# Designing an antibody against a Gracilibacillus thioredoxin

A methionine, with its flexible, hydrophobic side chain, projects from a helix at the heart of this site on Gracilibacillus thiol reductase thioredoxin. The binder is an antibody Fv with a heavy chain (HC) and a light chain (LC), each numbered sequentially. Residues without a chain label belong to the target. All structures and binding outcomes here are computed, not measured.

Target: MKLMLLKTKACPKCEVVYRFLSQMDVPFQVIDLVDQQEMAESYKVMSVPTTILLDNLNRELNRCIGVNPMELEEMVHIMKKGEESHV

Starting design: VH: EVQLVESGGSVVQPGRALRLSCAASGITSNYKQMYWVRQAPGKGLEWLGVISRLTGLKYYADSVKGRFTISRDNSKNTLYLQMNSLRIEDTAVYYCAKSLKDDEKDNNGMDVWGQGTTVTVSS VL: QSVLTQPRSVSGSPGQSVTISCTGTSSDVGRYILDSWYQQHPGKAPKFMIYDVSKRASGVPDRFSGSKSGNTASLIISGLQAEDEADYYCSSFSLSNIWVFGGGTQLTVL

Co-folded model of the target and the binder:
Amino acid sequence: MKLMLLKTKACPKCEVVYRFLSQMDVPFQVIDLVDQQEMAESYKVMSVPTTILLDNLNRELNRCIGVNPMELEEMVHIMKKGEESHV
Amino acid sequence: EVQLVESGGSVVQPGRALRLSCAASGITSNYKQMYWVRQAPGKGLEWLGVISRLTGLKYYADSVKGRFTISRDNSKNTLYLQMNSLRIEDTAVYYCAKSLKDDEKDNNGMDVWGQGTTVTVSS
Amino acid sequence: QSVLTQPRSVSGSPGQSVTISCTGTSSDVGRYILDSWYQQHPGKAPKFMIYDVSKRASGVPDRFSGSKSGNTASLIISGLQAEDEADYYCSSFSLSNIWVFGGGTQLTVL
Repeated sequence: MKLMLLKTKACPKCEVVYRFLSQMDVPFQVIDLVDQQEMAESYKVMSVPTTILLDNLNRELNRCIGVNPMELEEMVHIMKKGEESHV
Repeated sequence: EVQLVESGGSVVQPGRALRLSCAASGITSNYKQMYWVRQAPGKGLEWLGVISRLTGLKYYADSVKGRFTISRDNSKNTLYLQMNSLRIEDTAVYYCAKSLKDDEKDNNGMDVWGQGTTVTVSS
Repeated sequence: QSVLTQPRSVSGSPGQSVTISCTGTSSDVGRYILDSWYQQHPGKAPKFMIYDVSKRASGVPDRFSGSKSGNTASLIISGLQAEDEADYYCSSFSLSNIWVFGGGTQLTVL
């Protein structure tokens, strides 16, 4: 599974989500939509921050729009359970 | 559209237990979180807890932690509040609420509320 | 004491604007995110009005608006009407998934 945070610079909500995920002891990719503008269209992201959980085939399993710590924690929980199954 | 109906409120003595239900009807597949909130007579709103419909993760206010348990049955679209060791200060109208629709917008907040069920704890 | 402080009451005349404030304490800065507003008429369930600081819930008139500056959120009601007489609650959430309400503000329309 892969966790992606789509963000921009100068985004206070994005920094909240970034810090939250950094404390959760899981790997995640950071996608800066200024640097990778095509990613917003590819994943149909209309606002930042947006956090997306992908499976091993890059299919979207879930997304969290904005600052929603319960949804973020749920995605991390799913990811950690998937990791345990593969270990 | 979702409608929420609470039930199970009654008059009980201190130390007793009570289970409240919140039945959801309408389009129930497009939100992820449900809440319990109470309001004592003449007082403000007090948030009690939240449960995820997806994973069953739950969190409680400190005032009820250890005494109250939130659960759900997704097959019946029903949320529960198990209240143990009831106290006189638990006397309130109890509301359930749902999160906003899961869409492309921020979805925090308690979007739709039931009309409440009344719990009276008295000797 | 409450994490969120609201004035106990505010009043205004029909057609005027009123502002209801909601302030987080300095000891809770960074733990709670000011988010939403609820309206409650006597004997009724709360009604969802504003979320994400300034977004109106479905069916809420555009005379209701929200803003935030620092640790203070504001609900602004312009063109005040008699039916706006109600109690108003702000709420916030923490990154620990805990929600809190302010103590509530009674709006009287004179």

That methionine is Met70. Each candidate modifies the best design so far, and its substitutions carry forward only if it is predicted to do better.

## HC leucine 54 to tyrosine, HC asparagine 108 to leucine

True or false: relative to the starting design, this pair would favor binding.

Result: False; it is predicted to disfavor binding strongly. HC Leu54 in CDR-H2 only grazes the target, while HC Asn108 in CDR-H3 hydrogen-bonds to the Val67 backbone and rests against Asn68. Leucine's side chain cannot make that bond, but the candidate has no reliable pose and either substitution could be responsible.

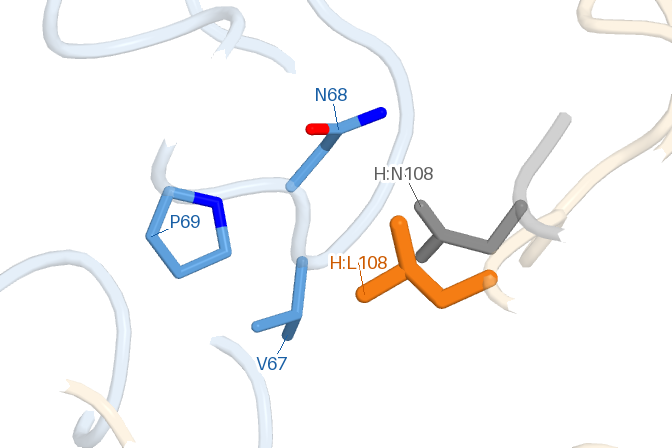
HC asparagine 108 to leucine near Val67, Asn68 and Pro69, with the old side chain gray, the new one orange and the target blue. Dashes in these pictures mark polar contacts in a single prediction; the text follows the consensus of the predictions, so the two can differ.

## LC serine 94 to isoleucine, LC leucine 95 to tryptophan

Briefly: these substitutions and predicted binding?

Result: They impair it greatly. In CDR-L3, LC Ser94 brushes Pro69, and LC Leu95 nestles against Val16, Phe20 and Pro69. The larger side chains may crowd this hydrophobic patch, though their placement is uncertain.

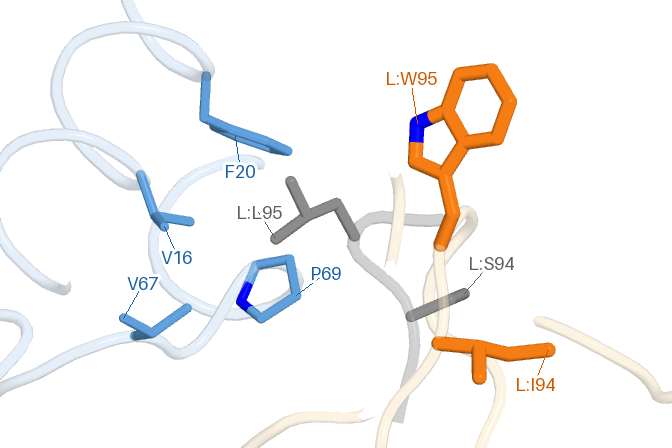
LC serine 94 to isoleucine and leucine 95 to tryptophan, overlaid on the earlier pose near Val16, Phe20 and Pro69.

## LC leucine 95 to proline

Is proline here bad news for binding?

Result: Yes, predicted binding suffers badly. No dependable pose emerges. Proline lacks leucine's reach toward Val16 and Phe20 and constrains the backbone, so this patch probably needs the right shape as well as hydrophobicity.

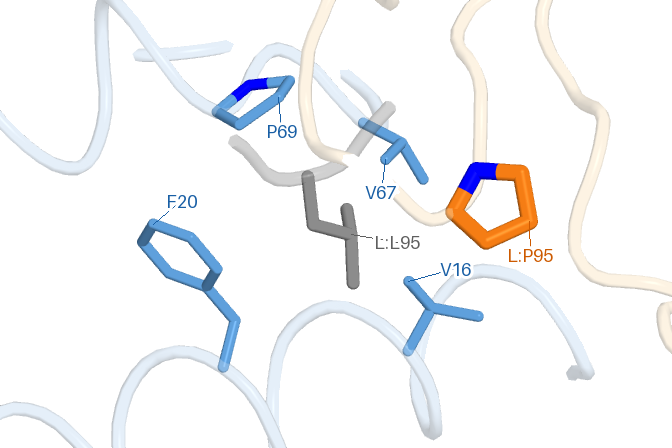
LC leucine 95 to proline, overlaid on the earlier pose near Val16, Phe20 and Pro69.

## HC leucine 54 to isoleucine, LC asparagine 97 to phenylalanine

Is this pair affinity-enhancing, affinity-reducing or affinity-neutral?

Result: Strongly affinity-reducing, by prediction. LC Asn97 in CDR-L3 lies against Pro69 and Met70, hydrogen-bonding to the Met70 backbone and Glu73. A phenyl ring may be too bulky there, but the pose is unresolved and HC Ile54 could also contribute.

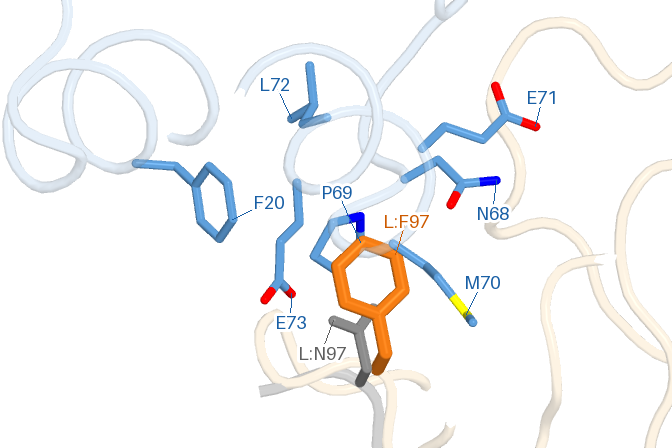
LC asparagine 97 to phenylalanine, overlaid on the earlier pose near Pro69, Met70 and Glu73.

## HC glutamine 33 to histidine, LC asparagine 97 to histidine

Does this candidate bind better, worse or the same as the best design so far?

Result: Much worse, as modelled. HC Gln33 in CDR-H1 hydrogen-bonds to Asn68 and, like LC Asn97, touches Met70. Rigid rings may fit poorly around the methionine, although there is no trustworthy pose to show it.

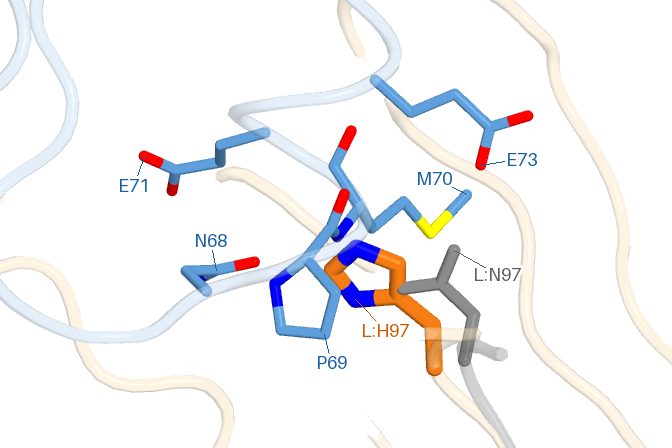
LC asparagine 97 to histidine, overlaid on the earlier pose near Pro69, Met70 and Glu73.

## LC aspartate 35 to isoleucine

Good idea or bad idea for binding?

Result: Bad idea; predicted binding drops sharply. LC Asp35 in CDR-L1 has no lasting target contact and the candidate has no settled pose, so contacts do not explain the loss.

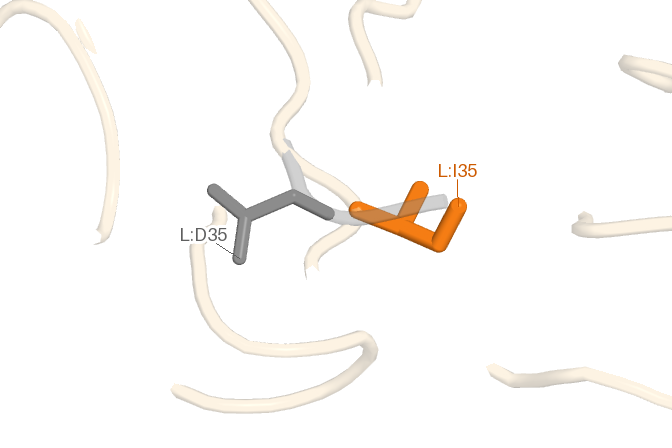
LC aspartate 35 to isoleucine, overlaid on the earlier pose, with no target residue close enough to draw.

## LC asparagine 97 to alanine

True or false: alanine here would favor binding.

Result: True; the predicted gain is large. Alanine keeps contact with Pro69 and Met70 but gives up asparagine's hydrogen bonds, and LC Leu95 loses Val16 and Pro69. Meanwhile, HC Lys105 in CDR-H3 settles against Ser47 and Ile65 and hydrogen-bonds to the Val48 backbone. The smaller side chain may let the antibody reseat itself. This becomes the best design so far.

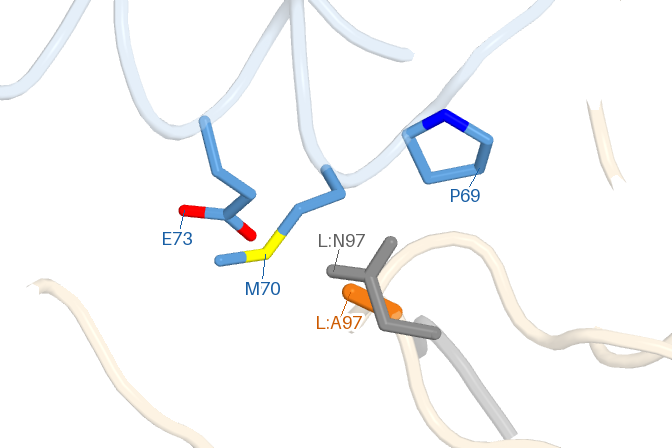
LC asparagine 97 to alanine beside Pro69, Met70 and Glu73.

## HC lysine 105 to phenylalanine, LC serine 96 to arginine

Briefly: this pair and predicted binding?

Result: It impairs it severely. In CDR-L3, LC Arg96 forms a salt bridge with Glu73, which serine only skimmed. However, HC Phe105 holds none of lysine's contacts, and HC Lys32 loses its hydrogen bonds to Asn62 and Arg63. These losses apparently outweigh the new charge pair.

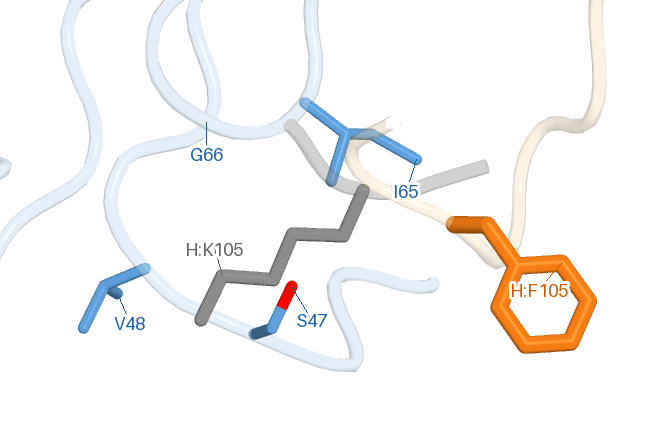
HC lysine 105 to phenylalanine near Ser47, Val48 and Ile65.

## HC lysine 32 to alanine, HC glutamine 33 to leucine, LC phenylalanine 93 to tyrosine

Are these substitutions bad news for binding?

Result: Yes, predicted binding suffers heavily. Alanine cannot reproduce the bonds from HC Lys32 in CDR-H1 to Asn62 and the Arg63 backbone. The other changes affect contacts with Met70 (HC Gln33) and with Val67 and Pro69 (LC Phe93). No credible pose emerges, and the effects cannot be separated.

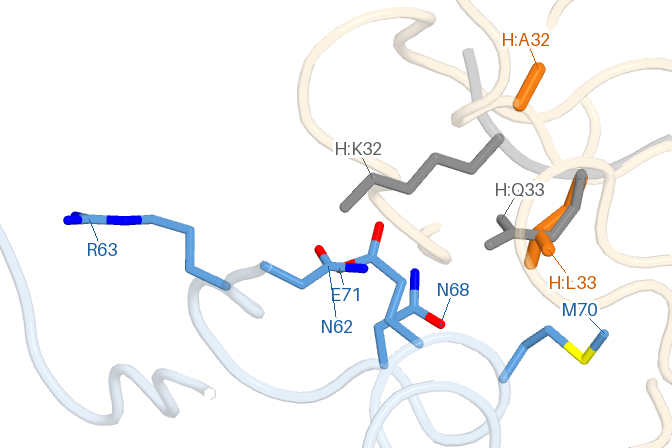
HC lysine 32 to alanine and glutamine 33 to leucine, overlaid on the earlier pose near Asn62, Arg63 and Met70.

## LC aspartate 35 to isoleucine, alongside LC Ala97

In this background, is the substitution affinity-enhancing, affinity-reducing or affinity-neutral?

Result: Again strongly affinity-reducing in the model, with no reliable pose. Since the aspartate has no steady hold on the target, it may instead support the antibody's own loops.

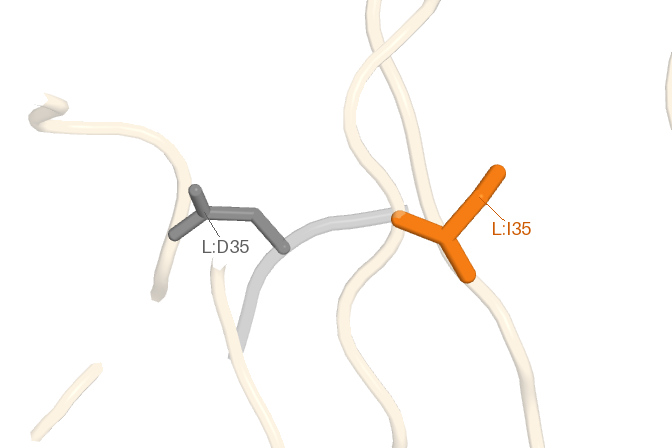
LC aspartate 35 to isoleucine, with no target residue close enough to draw.

## LC phenylalanine 93 to glutamine

Is this candidate better, worse or the same for binding?

Result: Far worse, by prediction. The CDR-L3 phenylalanine covers Val67 and Pro69, whereas glutamine reaches only Pro69. HC Lys32 and HC Lys105 also lose their bonds to the target backbone. A polar amide seems a poor replacement for a ring on this hydrophobic surface.

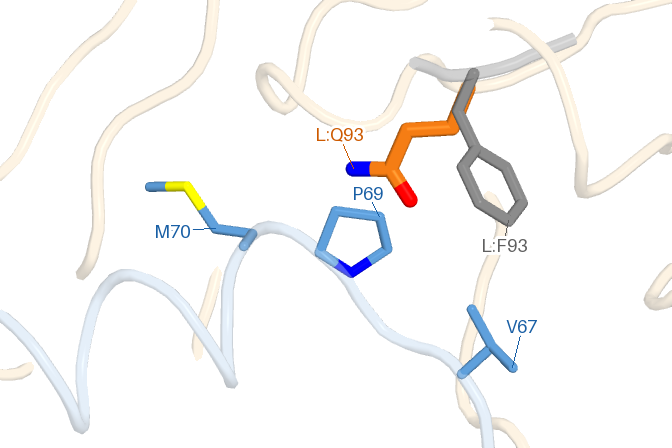
LC phenylalanine 93 to glutamine near Val67, Pro69 and Met70.

## HC lysine 105 to arginine

Is arginine here a good idea or a bad idea?

Result: Bad idea; modelled binding falls steeply. Arginine still touches Ser47 but loses Ile65 and the Val48 backbone bond, and its positive charge approaches Lys13. Lysine's slim shape probably matters beyond its charge.

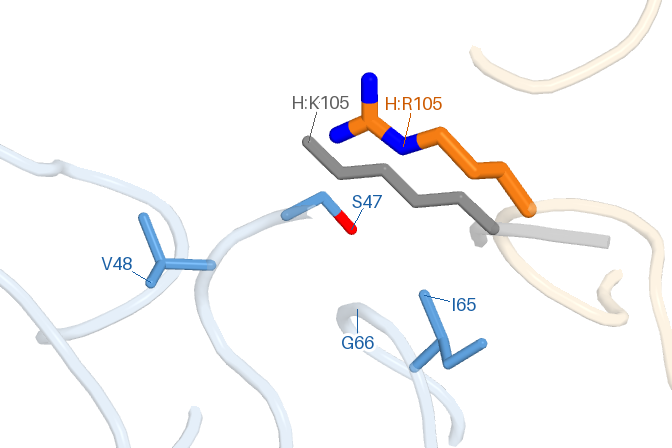
HC lysine 105 to arginine near Ser47, Val48 and Ile65.

## HC tyrosine 59 to isoleucine, LC aspartate 52 to glutamate

True or false: this pair would favor binding.

Result: False; it is expected to disfavor binding strongly. HC Tyr59 in CDR-H2 leans on Met70 and hydrogen-bonds to Glu73, while LC Asp52 in CDR-L2 forms a salt bridge with Lys13. Isoleucine lacks the ring and hydroxyl, and glutamate moves the charge outward. Either could matter; the pose is undetermined.

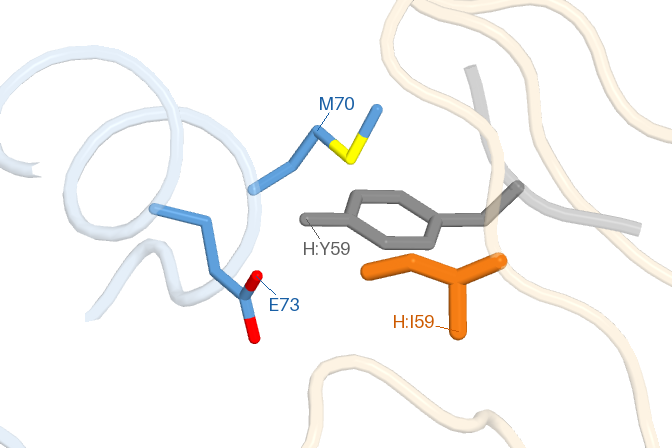
HC tyrosine 59 to isoleucine near Met70 and Glu73.

## HC valine 50 to threonine, HC threonine 55 to valine

Briefly: these CDR-H2 substitutions and predicted binding?

Result: They improve it. HC Thr50 retains valine's Met70 contact. HC Val55 bonds to Glu74 through its backbone and adds His77 to threonine's packing against Glu74 and Ile78. HC Leu54 gains a backbone bond to Glu74, while HC Lys32 releases Asn62 and Arg63. Better hydrophobic coverage of the helix may help, though neither substitution is tested alone. Both carry forward.

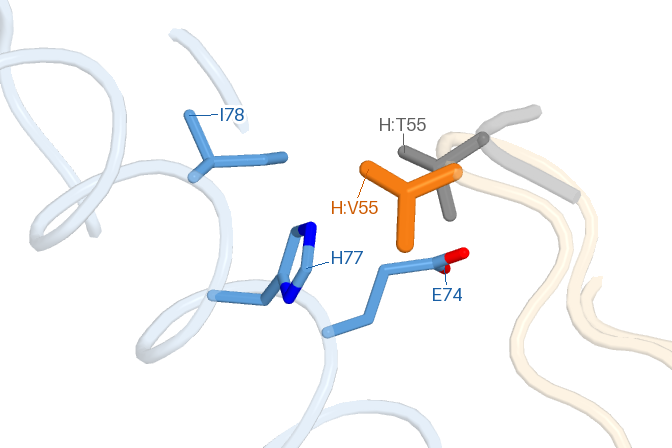
HC threonine 55 to valine beside Glu74, His77 and Ile78.

## HC leucine 57 to proline, HC aspartate 106 to glycine

Is this pair bad news for binding?

Result: Yes, predicted binding suffers greatly. HC Leu57 in CDR-H2 rests on Glu73 and Glu74, and HC Asp106 in CDR-H3 pairs with Lys13 and touches Ile65 and Gly66. Glycine removes that charge, and either change could distort its loop. No convincing pose remains.

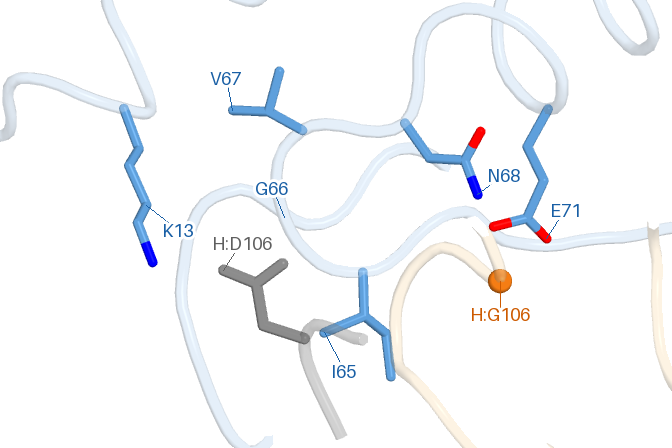
HC aspartate 106 to glycine, overlaid on the earlier pose near Lys13, Ile65 and Gly66.

## HC threonine 50 to valine, HC glutamate 104 to isoleucine, LC alanine 97 to asparagine

Is this set affinity-enhancing, affinity-reducing or affinity-neutral?

Result: Affinity-enhancing, as computed. HC Val50 stays on Met70, and HC Ile104 in CDR-H3 only grazes Ile65, as glutamate did. LC Asn97 restores hydrogen bonds to the Met70 backbone and Glu73. HC Lys32 and HC Lys105 regain their bonds, while HC Lys101 releases Arg63 and Glu71. No single substitution can take the credit, but the preference at LC 97 may depend on its surroundings. The set is kept.

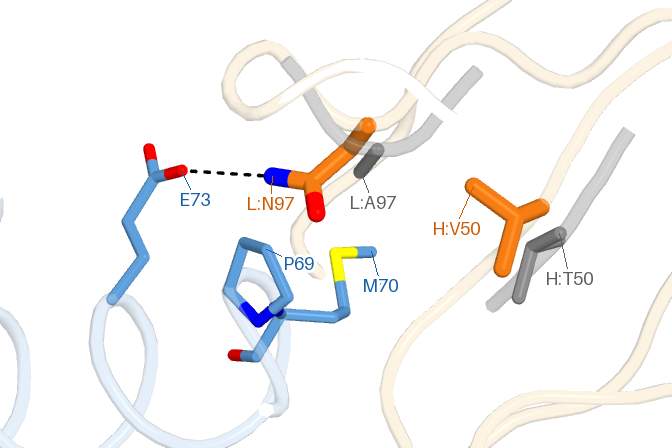
LC alanine 97 to asparagine and HC threonine 50 to valine near Pro69, Met70 and Glu73.

## The final design

This last candidate is the best overall, with a confidently modelled interface and far better predicted binding than the start. After the reversions, it differs only by HC threonine 55 to valine and HC glutamate 104 to isoleucine.

Final design: VH: EVQLVESGGSVVQPGRALRLSCAASGITSNYKQMYWVRQAPGKGLEWLGVISRLVGLKYYADSVKGRFTISRDNSKNTLYLQMNSLRIEDTAVYYCAKSLKDDIKDNNGMDVWGQGTTVTVSS VL: QSVLTQPRSVSGSPGQSVTISCTGTSSDVGRYILDSWYQQHPGKAPKFMIYDVSKRASGVPDRFSGSKSGNTASLIISGLQAEDEADYYCSSFSLSNIWVFGGGTQLTVL

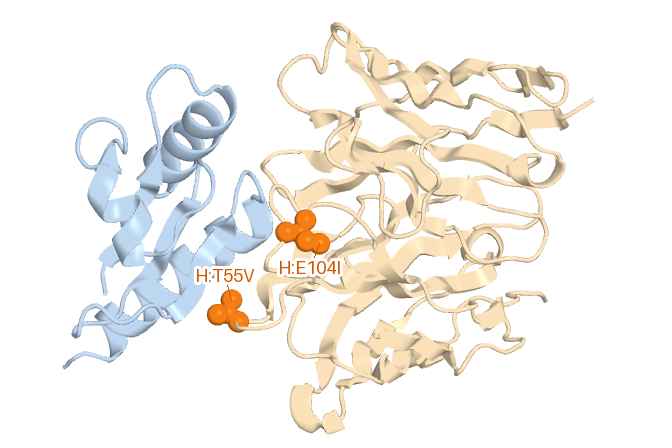
The final complex, with the target pale blue, the binder pale orange and side chains that differ from the start as orange spheres.

## What this target wants from a binder

The predictions favor close packing around Met70, supplied by HC Gln33, Val50 and Tyr59, with a compact alanine or asparagine at LC 97. The hydrophobic patch at Phe20 and Pro69 suits LC Leu95 and Phe93. Along the helix, aliphatic HC Leu54, Val55 and Leu57 cover Glu74, His77 and Ile78, while HC Tyr59 and Ser52 offer hydroxyls to Glu73 and Glu74.

The favored polar contacts place HC Asp106 and LC Asp52 beside Lys13, HC Lys32 at Asn62, Arg63 and Glu71, and HC Lys105 at the Val48 backbone. HC Asn107 and Asn108 supply amides to Asn68 and the Val67 backbone.

The predictions argue against proline at LC 95, glutamine at LC 93, arginine at HC 105 and isoleucine at LC 35. Rings at LC 97 or HC 105, and tryptophan at LC 95, also look unfavorable, though they appear only in combination with other substitutions.